Mutations in an antibody Fv against bacterial thioredoxin

The target is bacterial thioredoxin, a small protein that reduces disulfide bonds in other proteins. The site is a largely hydrophobic patch of loops beside its active-site cysteines, bordered by helices and a strand.

Target sequence: MSDKAVELNDDNFEESIKSGKVVLVDFWAEWCGPCKMLTPIIDELAKDFEGKAIISKVNVDNSPNIAQKYSIRSIPSILFFKDGNVEEQMVGVVPKEEITKTINDLM

Starting Fv: VH: QVQLQQPGAELVQPGTSVRLSCKASGYTSTYSFIHWVKQRPGQGLEWIGEINTNNGNTNYNEKFKTKATLTVDKSSSTAYMQLSSLTSEDSAVYYCTRPKLFRGYLQYWGQGTLVTVSA VL: DIQMTQSPASLSASVGETVTITCRASGNIYGYLAWYQQKQGKSPQLLVYNADELEDGVPSRFSGSESGTQYSLKINSLQPEDFGSYYCQHGGGLALTFGSGTKLELK

Folding the sequences together gives this model.
């Protein structure tokens, strides 16, 4: 479980973002080619940050209300949460080192 | 069939404000974004900003942050854009648009409102 | 923000010709590019999204392509209804960015 992003949905999203850890959320869909380019980066981050930050994903087709709440207009989008609040966001495919720096800056 | 209804024209005086409307019809979905786009005569397209029609959250082009104010009335399915402190530079056609969901592309367009600012 | 450099600004062609319009992005946009057609006195209409996917109802004589940061719209065998203005648009960022437009005129 520890080397892949946690799937979030309506059942567990709110609890996760209020966990007290930094939570990265990758918004994606099956039809999104660029999202698939980001997937291996997100899975590496899940391994790198095991026990330190929560690395997660939301499928926008399965959980459209979460995507609506956070005004996700295009995917992939990455939101960074701390204590239930959005602290940073990235849109599009982003290099791993930029994501890593942002997680570390927020911890 | 999605339709975005806009008034055809507004004639306004410099230094005043105007509120443009965009009424959505032809669907029952409450999940949507409305974007606003400016086009001066003979010129290209400029994105003004967007509003989340469910919760009212906005995102503006920095150039328009003090010029435009976006609001929504969910009960009437109408989005609004107020333009303040009007000058001749604000004379343009203003489109409201609805994007392709999660794609960032503008799928449905209103017919546009021609705003003319004249003394 | 990503800048879109669109060329040419204007283009004259005859019915039956094949034309190509280009946009170059100032950075990698990973295929998040759309093309719009605007006929005189009308609203813009979406033609192509995700660089090469045709919107429903768009004739197959239109095609989009990507090479690095350069994006092209090709119109094979021009028809009388194809004359008008064309705009590219980047949709993968926090702000939407349009190219300056290309006016396609009947020679």
């Amino acid at each position: 479980m520890s080397d892949k992003a946690v799937e979030l949905n309506d059942d567990n999203f709110e609890e996760s973002i209020k966990s007290g850890k930094v939570v990265l959320v990758d918004f994606w869909a099956e039809w999104c080619g660029p999202c698939k380019m980001l997937t291996p980066i997100i899975d590496e981050l899940a391994k790198d940050f095991e026990g330190k930050a929560i690395i997660s994903k939301v499928n926008v087709d399965n959980s459209p209300n979460i995507a609506q709440k956070y005004s996700i207009r295009s995917i992939p989008s990455i939101l960074f949460f701390k204590d239930g609040n959005v602290e940073e966001q990235m849109v599009g495919v982003v290099p791993k080192e930029e994501i890593t720096k942002t997680i570390n800056d927020l911890m | 069939q999605v339709q975005l209804q806009q008034p055809g024209a507004e004639l306004v005086q410099p230094g005043t404000s105007v509120r443009l409307s965009c009424k959505a019809s032809g669907y029952t979905s409450t999940y949507s974004f409305i974007h606003w786009v400016k086009q001066r005569p003979g010129q290209g397209l400029e994105w003004i900003g967007e509003i989340n029609t469910n919760n009212g959250n906005t995102n503006y082009n920095e150039k328009f942050k003090t010029k435009a104010t976006l609001t929504v009335d969910k009960s009437s399915s109408t989005a609004y854009m107020q333009l303040s402190s009007l000058t001749s530079e604000d004379s343009a056609v203003y489109y409201c648009t609805r994007p392709k969901l999660f794609r960032g592309y503008l799928q449905y367009w209103g017919q546009g409102t021609l705003v003319t600012v004249s003394a | 923000d990503i800048q879109m450099t669109q060329s040419p600004a204007s283009l004259s062609a005859s019915v039956g010709e094949t034309v190509t319009i280009t946009c170059r992005a100032s950075g990698n946009i990973y295929g998040y590019l759309a093309w719009y057609q605007q006929k005189q006195g009308k609203s813009p209409q979406l033609l192509v999204y995700n660089a090469d996917e045709l919107e429903d109802g768009v004739p197959s004589r239109f095609s989009g392509s990507e090479s690095g940061t350069q994006y092209s719209l090709k119109i094979n065998s021009l028809q009388p209804e194809d004359f008008g203005s064309y705009y590219c648009q980047h949709g993968g960022g926090l702000a939407l960015t349009f190219g300056s437009g290309t006016k396609l005129e009947l020679k």

All structures and binding effects here are computed predictions, and none is a laboratory measurement. Numbering is sequential along each chain; antibody residues carry VH or VL, and unprefixed residues belong to the target.

At the start, VH Phe102 lies among Trp31, Val60, Ala67 and Ile72, while VH Phe33 and VH Glu50 meet Arg73. VL covers the neighboring surface around Pro34, Met37 and Val93. Each trial is compared with the parent sequence, meaning the best design up to that point.

The first trial combines VH Gly104 to Asn with VL Leu94 to Lys. The glycine grazes Arg73 and Ser74, while the leucine rests against Gln89 and Val91 and hydrogen-bonds to Arg73 through its backbone. In this binder, the pair is predicted to reduce binding. No reliable pose emerges, and either mutation could be responsible.

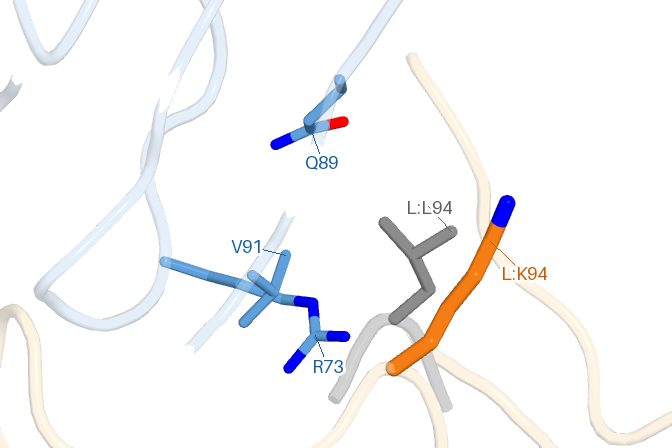
VL Leu94 to Lys beside Arg73, Gln89 and Val91, with the old side chain gray, the new one orange and target residues blue. Here and below, any dashes link polar atoms that lie close in one sampled model; the discussion ignores those that don't recur across predictions.

Next come VH Phe102 to Tyr and VL Tyr32 to Met. Besides its hydrophobic contacts, the phenylalanine makes main-chain hydrogen bonds with Arg73 and Ile75. VL Tyr32 touches Pro34, Ile75 and Pro76 and bonds to the Ile75 backbone. The predicted interface is better than that of the parent sequence, and both mutations are carried forward. VH Tyr102 keeps the old contacts and adds packing against Ile75, VL Met32 settles against Pro34 and Gly92, and VH Asn54 gains a hydrogen bond to Gln68. The two may fit the hydrophobic patch more closely, though their contributions cannot be separated.

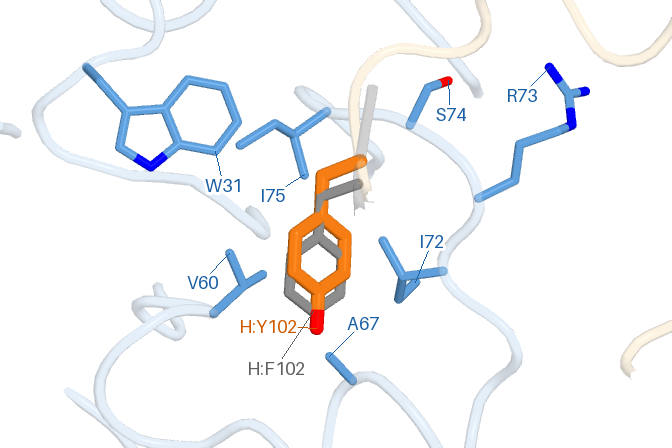
VH Phe102 to Tyr among Trp31, Val60, Ala67, Ile72 and Ile75.

VH Asn59 to Glu changes a residue in only glancing contact with Arg73. With this mutation, the Fv is expected to bind much less strongly. Its placement becomes uncertain, which so slight a contact does not explain. Putting an acid near an arginine evidently does not guarantee a useful salt bridge.

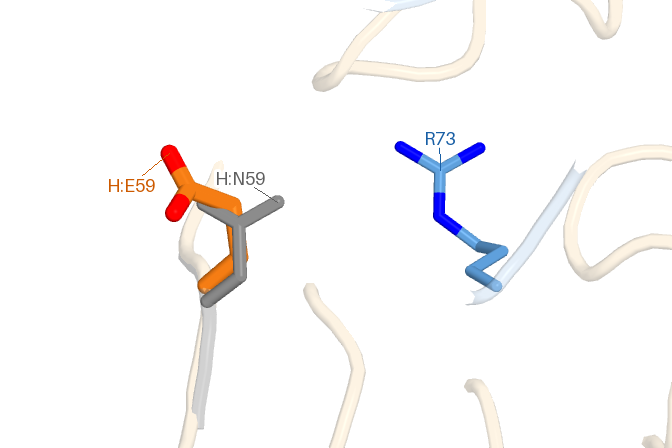
VH Asn59 to Glu near Arg73, overlaid on the parent's pose.

The fourth trial pairs VH Phe33 to Glu with VL Gly91 to Glu. The ring lies against Ser71, Ile72 and Arg73, and the glycine just reaches Arg73 and Ser74. Together they sharply reduce predicted binding, leaving no dependable pose. Trading a packed ring for a carboxylate is a plausible cause, but the pair does not isolate it.

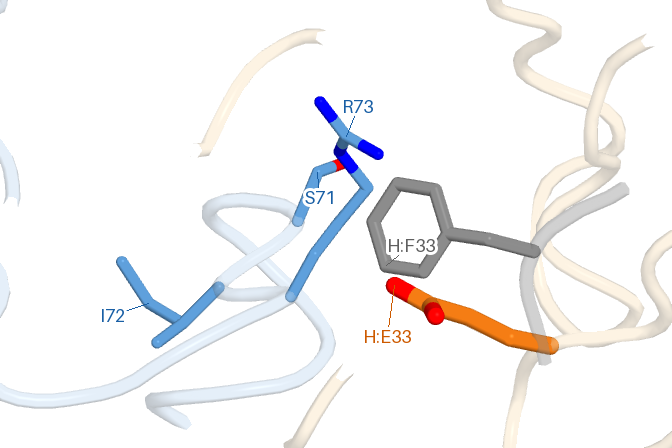
VH Phe33 to Glu beside Ser71, Ile72 and Arg73.

VL Tyr30 to Met replaces a ring resting on Met37 and Val93. The modelled interface is far worse than that of the parent sequence, with no clear docking position. Methionine is hydrophobic too, so the broad, rigid face of the ring may be what this surface needs.

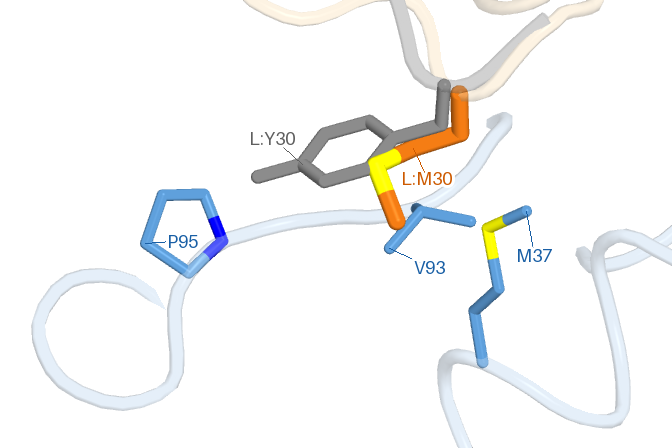
VL Tyr30 to Met near Met37, Val93 and Pro95, overlaid on the parent's pose.

VH Tyr102 to Leu alters the residue nestled among Trp31, Val60, Ala67, Ile72 and Ile75. The Fv is predicted to bind much less strongly and has no settled orientation. Leucine is shorter and not flat, and probably cannot fill the same space.

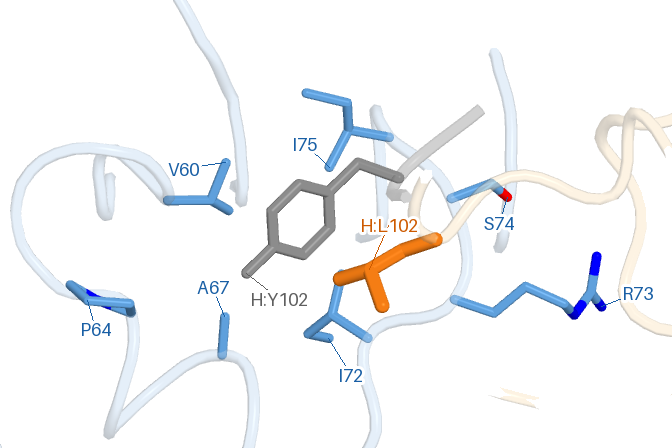
VH Tyr102 to Leu near Val60, Ala67, Ile72 and Ile75, overlaid on the parent's pose.

The seventh trial makes VL Leu94 to Lys alone. In this parent, the leucine touches Gln89 and its backbone bonds to Arg73. The mutation boosts predicted binding and is kept. Lysine preserves both contacts and adds a hydrogen bond to the Gln89 backbone, suggesting that a long side chain with a polar tip suits this edge of the site. The first trial's loss may therefore have come from VH Asn104, although the parent also differed then.

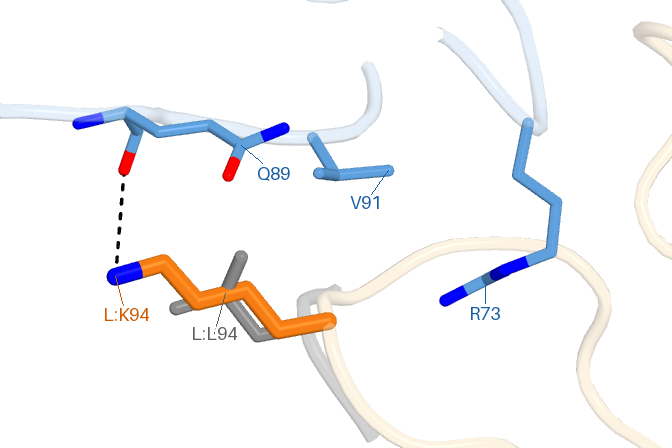
VL Leu94 to Lys beside Arg73, Gln89 and Val91.

VH Tyr31 to Arg is then combined with VH Tyr102 to Asn. VH Tyr31 leans on Gln68 and hydrogen-bonds to the backbones of Ala67 and Ile72, while VH Tyr102 occupies the hydrophobic hollow next to it. The computed interface is far poorer than the parent's, and the pose is unresolved. A small amide seems ill suited to that hollow, but the arginine may contribute too.

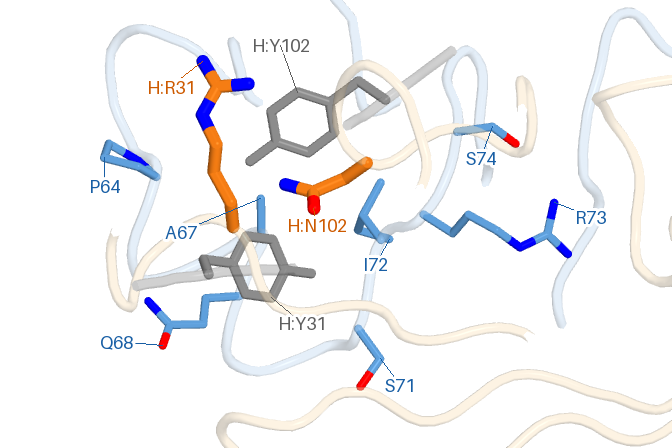
VH Tyr31 to Arg and VH Tyr102 to Asn near Ala67, Gln68 and Ile72, overlaid on the parent's pose.

VH Tyr102 to Ile puts a branched side chain where the ring meets Trp31, Val60 and Ile72. This Fv is expected to bind much more weakly, and cannot be placed reliably. Isoleucine carries its bulk close to the backbone and presumably lacks the ring's reach.

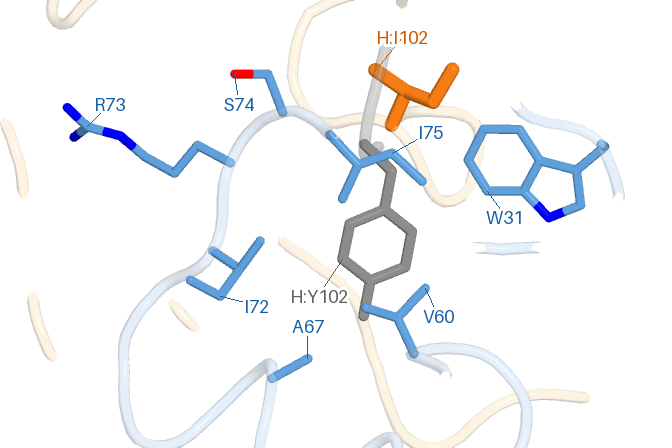
VH Tyr102 to Ile among Trp31, Val60, Ala67 and Ile72.

VH Pro99 to Phe changes a residue with no consistent target contact. It leaves predicted binding about the same and is not carried forward. The new ring lies against Arg73, but VH Asn54 loses its packing and hydrogen bond with Gln68. The gain and loss may cancel, or neither may matter much.

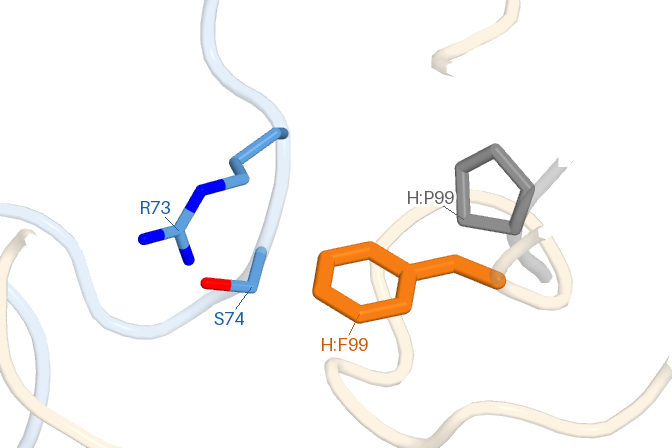
VH Pro99 to Phe beside Arg73 and Ser74.

VH Tyr102 to Met exchanges the ring between Trp31 and Ile72 for a flexible chain. The predicted interface is far worse than that of the parent sequence, and no convincing pose is found. Taken with leucine and isoleucine, this suggests that hydrophobicity alone is insufficient here and that the ring's shape matters.

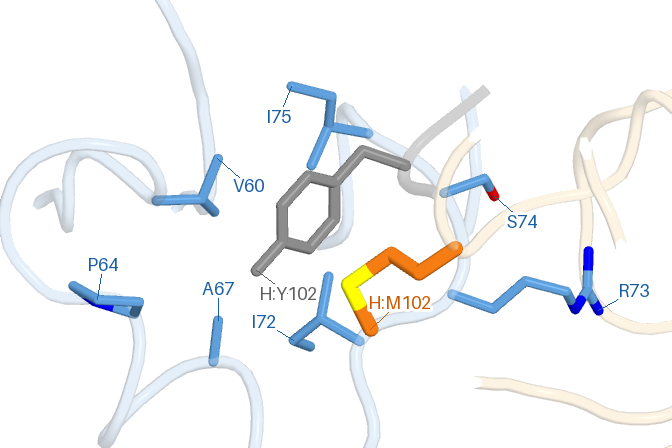
VH Tyr102 to Met near Val60, Ala67, Ile72 and Ile75, overlaid on the parent's pose.

The twelfth trial joins VL Tyr30 to Leu with VL Leu96 to Glu. The tyrosine covers Met37 and Val93, and the leucine only brushes Arg73. With both mutations, the Fv is predicted to bind far less strongly, in no well-defined position. This fits the earlier loss of the VL Tyr30 ring, though the added charge could also be costly.

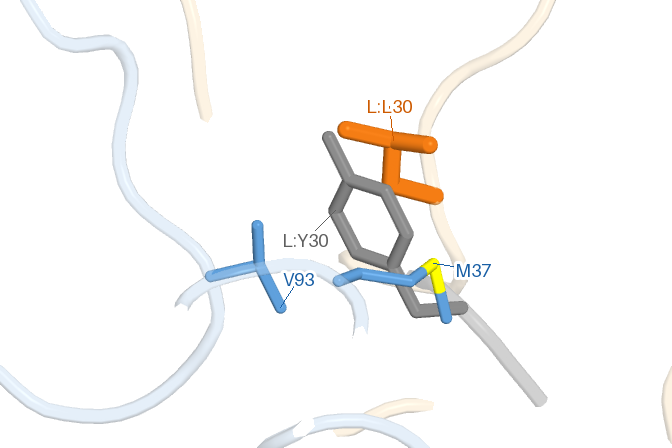
VL Tyr30 to Leu beside Met37 and Val93.

VH Phe33 to Tyr adds a hydroxyl to the ring lying along Ser71, Ile72 and Arg73. In this binder, it greatly reduces predicted binding, and the docking becomes uncertain. The ring may sit in a snug, nonpolar space that accommodates neither extra length nor a polar group.

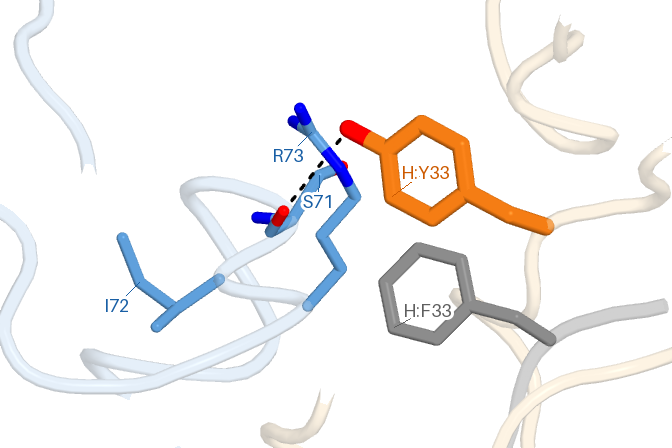
VH Phe33 to Tyr beside Ser71, Ile72 and Arg73.

VH Asn52 to His is tried with VL Gly93 to Ile. The asparagine hydrogen-bonds to Ser71 and the Gln68 backbone, and the glycine lightly touches Arg73 and Val91. The modelled interface is much worse than the parent's, without a trustworthy pose. Histidine could disrupt the hydrogen bonds, or isoleucine could crowd a loop that runs close to the target.

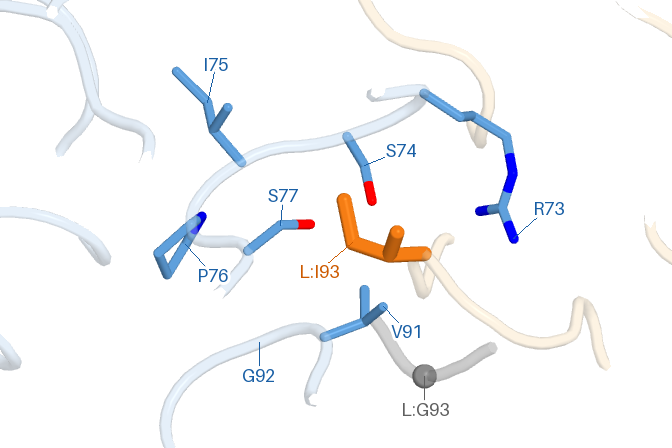
VL Gly93 to Ile near Arg73, Val91 and Gly92, overlaid on the parent's pose.

VH Phe33 to Glu now accompanies VH Glu50 to Trp. Both original residues lie against Arg73, and the glutamate forms a salt bridge with it. The Fv is expected to bind far less strongly, and its pose is undetermined. A ring and an acid are still present, but in exchanged positions, so their exact arrangement around the arginine probably matters.

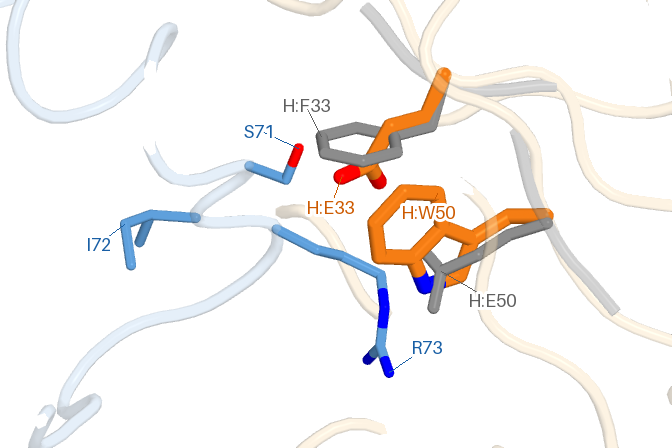
VH Phe33 to Glu and VH Glu50 to Trp near Ser71, Ile72 and Arg73, overlaid on the parent's pose.

VH Tyr102 to Trp enlarges the ring that contacts Trp31, Val60, Ala67, Ile72 and Ile75. Predicted binding falls sharply. Tryptophan still occupies the hollow and reaches Pro64, but gives up the packing against Ile75 and the main-chain bond with Arg73, while VH Asn54 loses Gln68. The larger ring probably sits differently, suggesting an upper limit on size here.

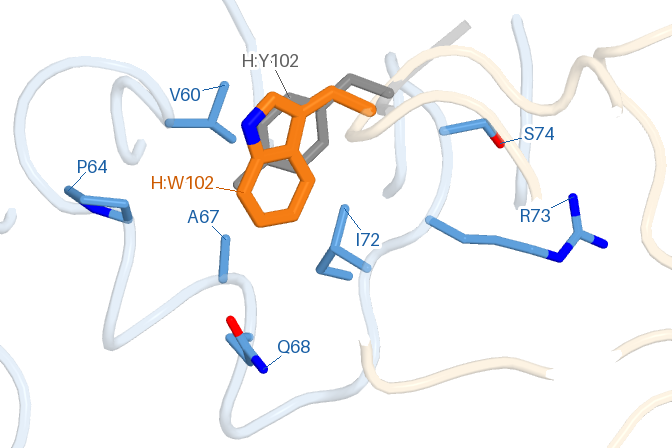
VH Tyr102 to Trp among Val60, Pro64, Ala67 and Ile72.

VH Glu50 to Gln is paired with VL Lys94 to Arg. The glutamate makes the salt bridge to Arg73, while the lysine lies along Gln89, bonding to its backbone and, through its own backbone, to Arg73. The computed interface is far worse than that of the parent sequence, with no reliable placement. Neutral glutamine cannot form a salt bridge, which is a likely cause, though the bulkier arginine is not tested alone.

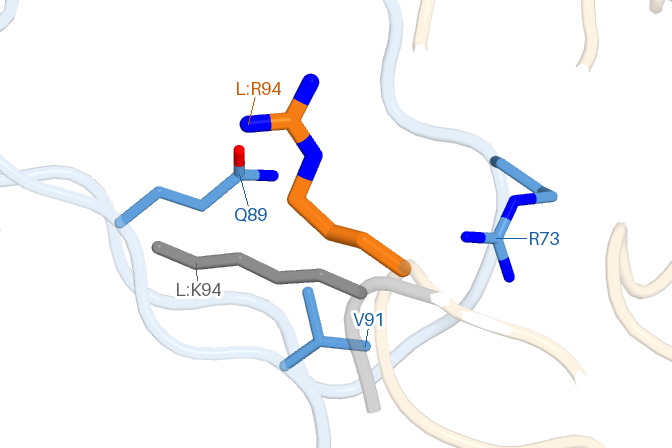
VL Lys94 to Arg near Arg73, Gln89 and Val91, overlaid on the parent's pose.

VL Gly91 to Glu is made by itself, at a position that only skims Ser74. With this mutation, the Fv is predicted to bind more strongly, and it is retained. The glutamate also just skims Ser74, so direct contacts do not explain the gain. The result points toward VH Glu33 as the problem in the fourth trial, allowing for the different parent.

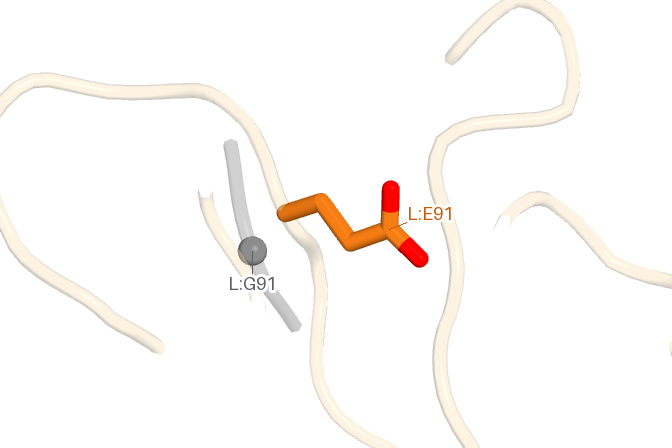
VL Gly91 to Glu, with no target residue close enough to be drawn.

The best design overall carries VH Phe102 to Tyr, VL Tyr32 to Met, VL Gly91 to Glu and VL Leu94 to Lys. Its predicted binding is far better than that of the starting Fv, and its interface is modelled with confidence.

Final Fv: VH: QVQLQQPGAELVQPGTSVRLSCKASGYTSTYSFIHWVKQRPGQGLEWIGEINTNNGNTNYNEKFKTKATLTVDKSSSTAYMQLSSLTSEDSAVYYCTRPKLYRGYLQYWGQGTLVTVSA VL: DIQMTQSPASLSASVGETVTITCRASGNIYGMLAWYQQKQGKSPQLLVYNADELEDGVPSRFSGSESGTQYSLKINSLQPEDFGSYYCQHEGGKALTFGSGTKLELK

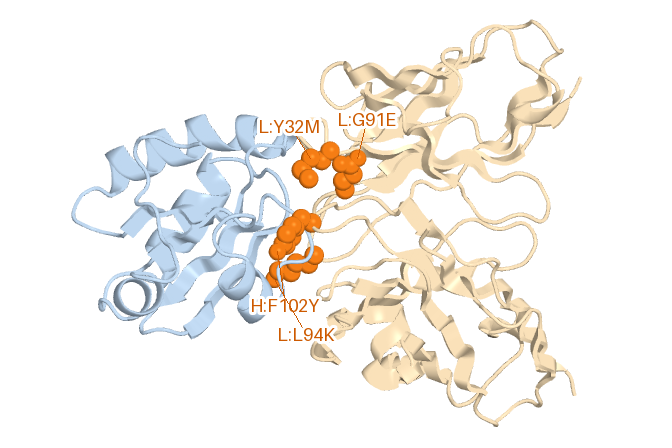
The whole final complex, with the target pale blue, the Fv pale orange and side chains that differ from the start as orange spheres.

Against this target, the predictions favor a single aromatic ring at VH position 102, filling the hollow of Trp31, Val60, Ala67, Ile72 and Ile75, with its main chain bonded to Ile75. Tyrosine is the residue carried forward, though its advantage over phenylalanine is not isolated. Around Arg73 they favor keeping VH Phe33 for packing and VH Glu50 for the salt bridge. Nearby in the final model, VH Tyr31 bonds to the target backbone, and VH Asn52, VH Asn55 and VH Asn57 bond to Ser71.

On the VL side, they favor an aromatic VL Tyr30, which ends up against Val93 and Val94, and accommodate VL Met32 over Pro34 and Gly92. They also favor VL Lys94, which lies along Gln89 and in the final model forms a salt bridge with Glu88, and VL Glu91, for reasons that remain unclear.

The predictions argue against aliphatic residues or tryptophan at VH position 102, a hydroxyl at VH position 33, an acid at VH position 59 and loss of the VL Tyr30 ring. With less certainty, since these mutations come only in pairs, they also discourage removing the charge of VH Glu50 or adding bulk at VH Gly104 and VL Gly93.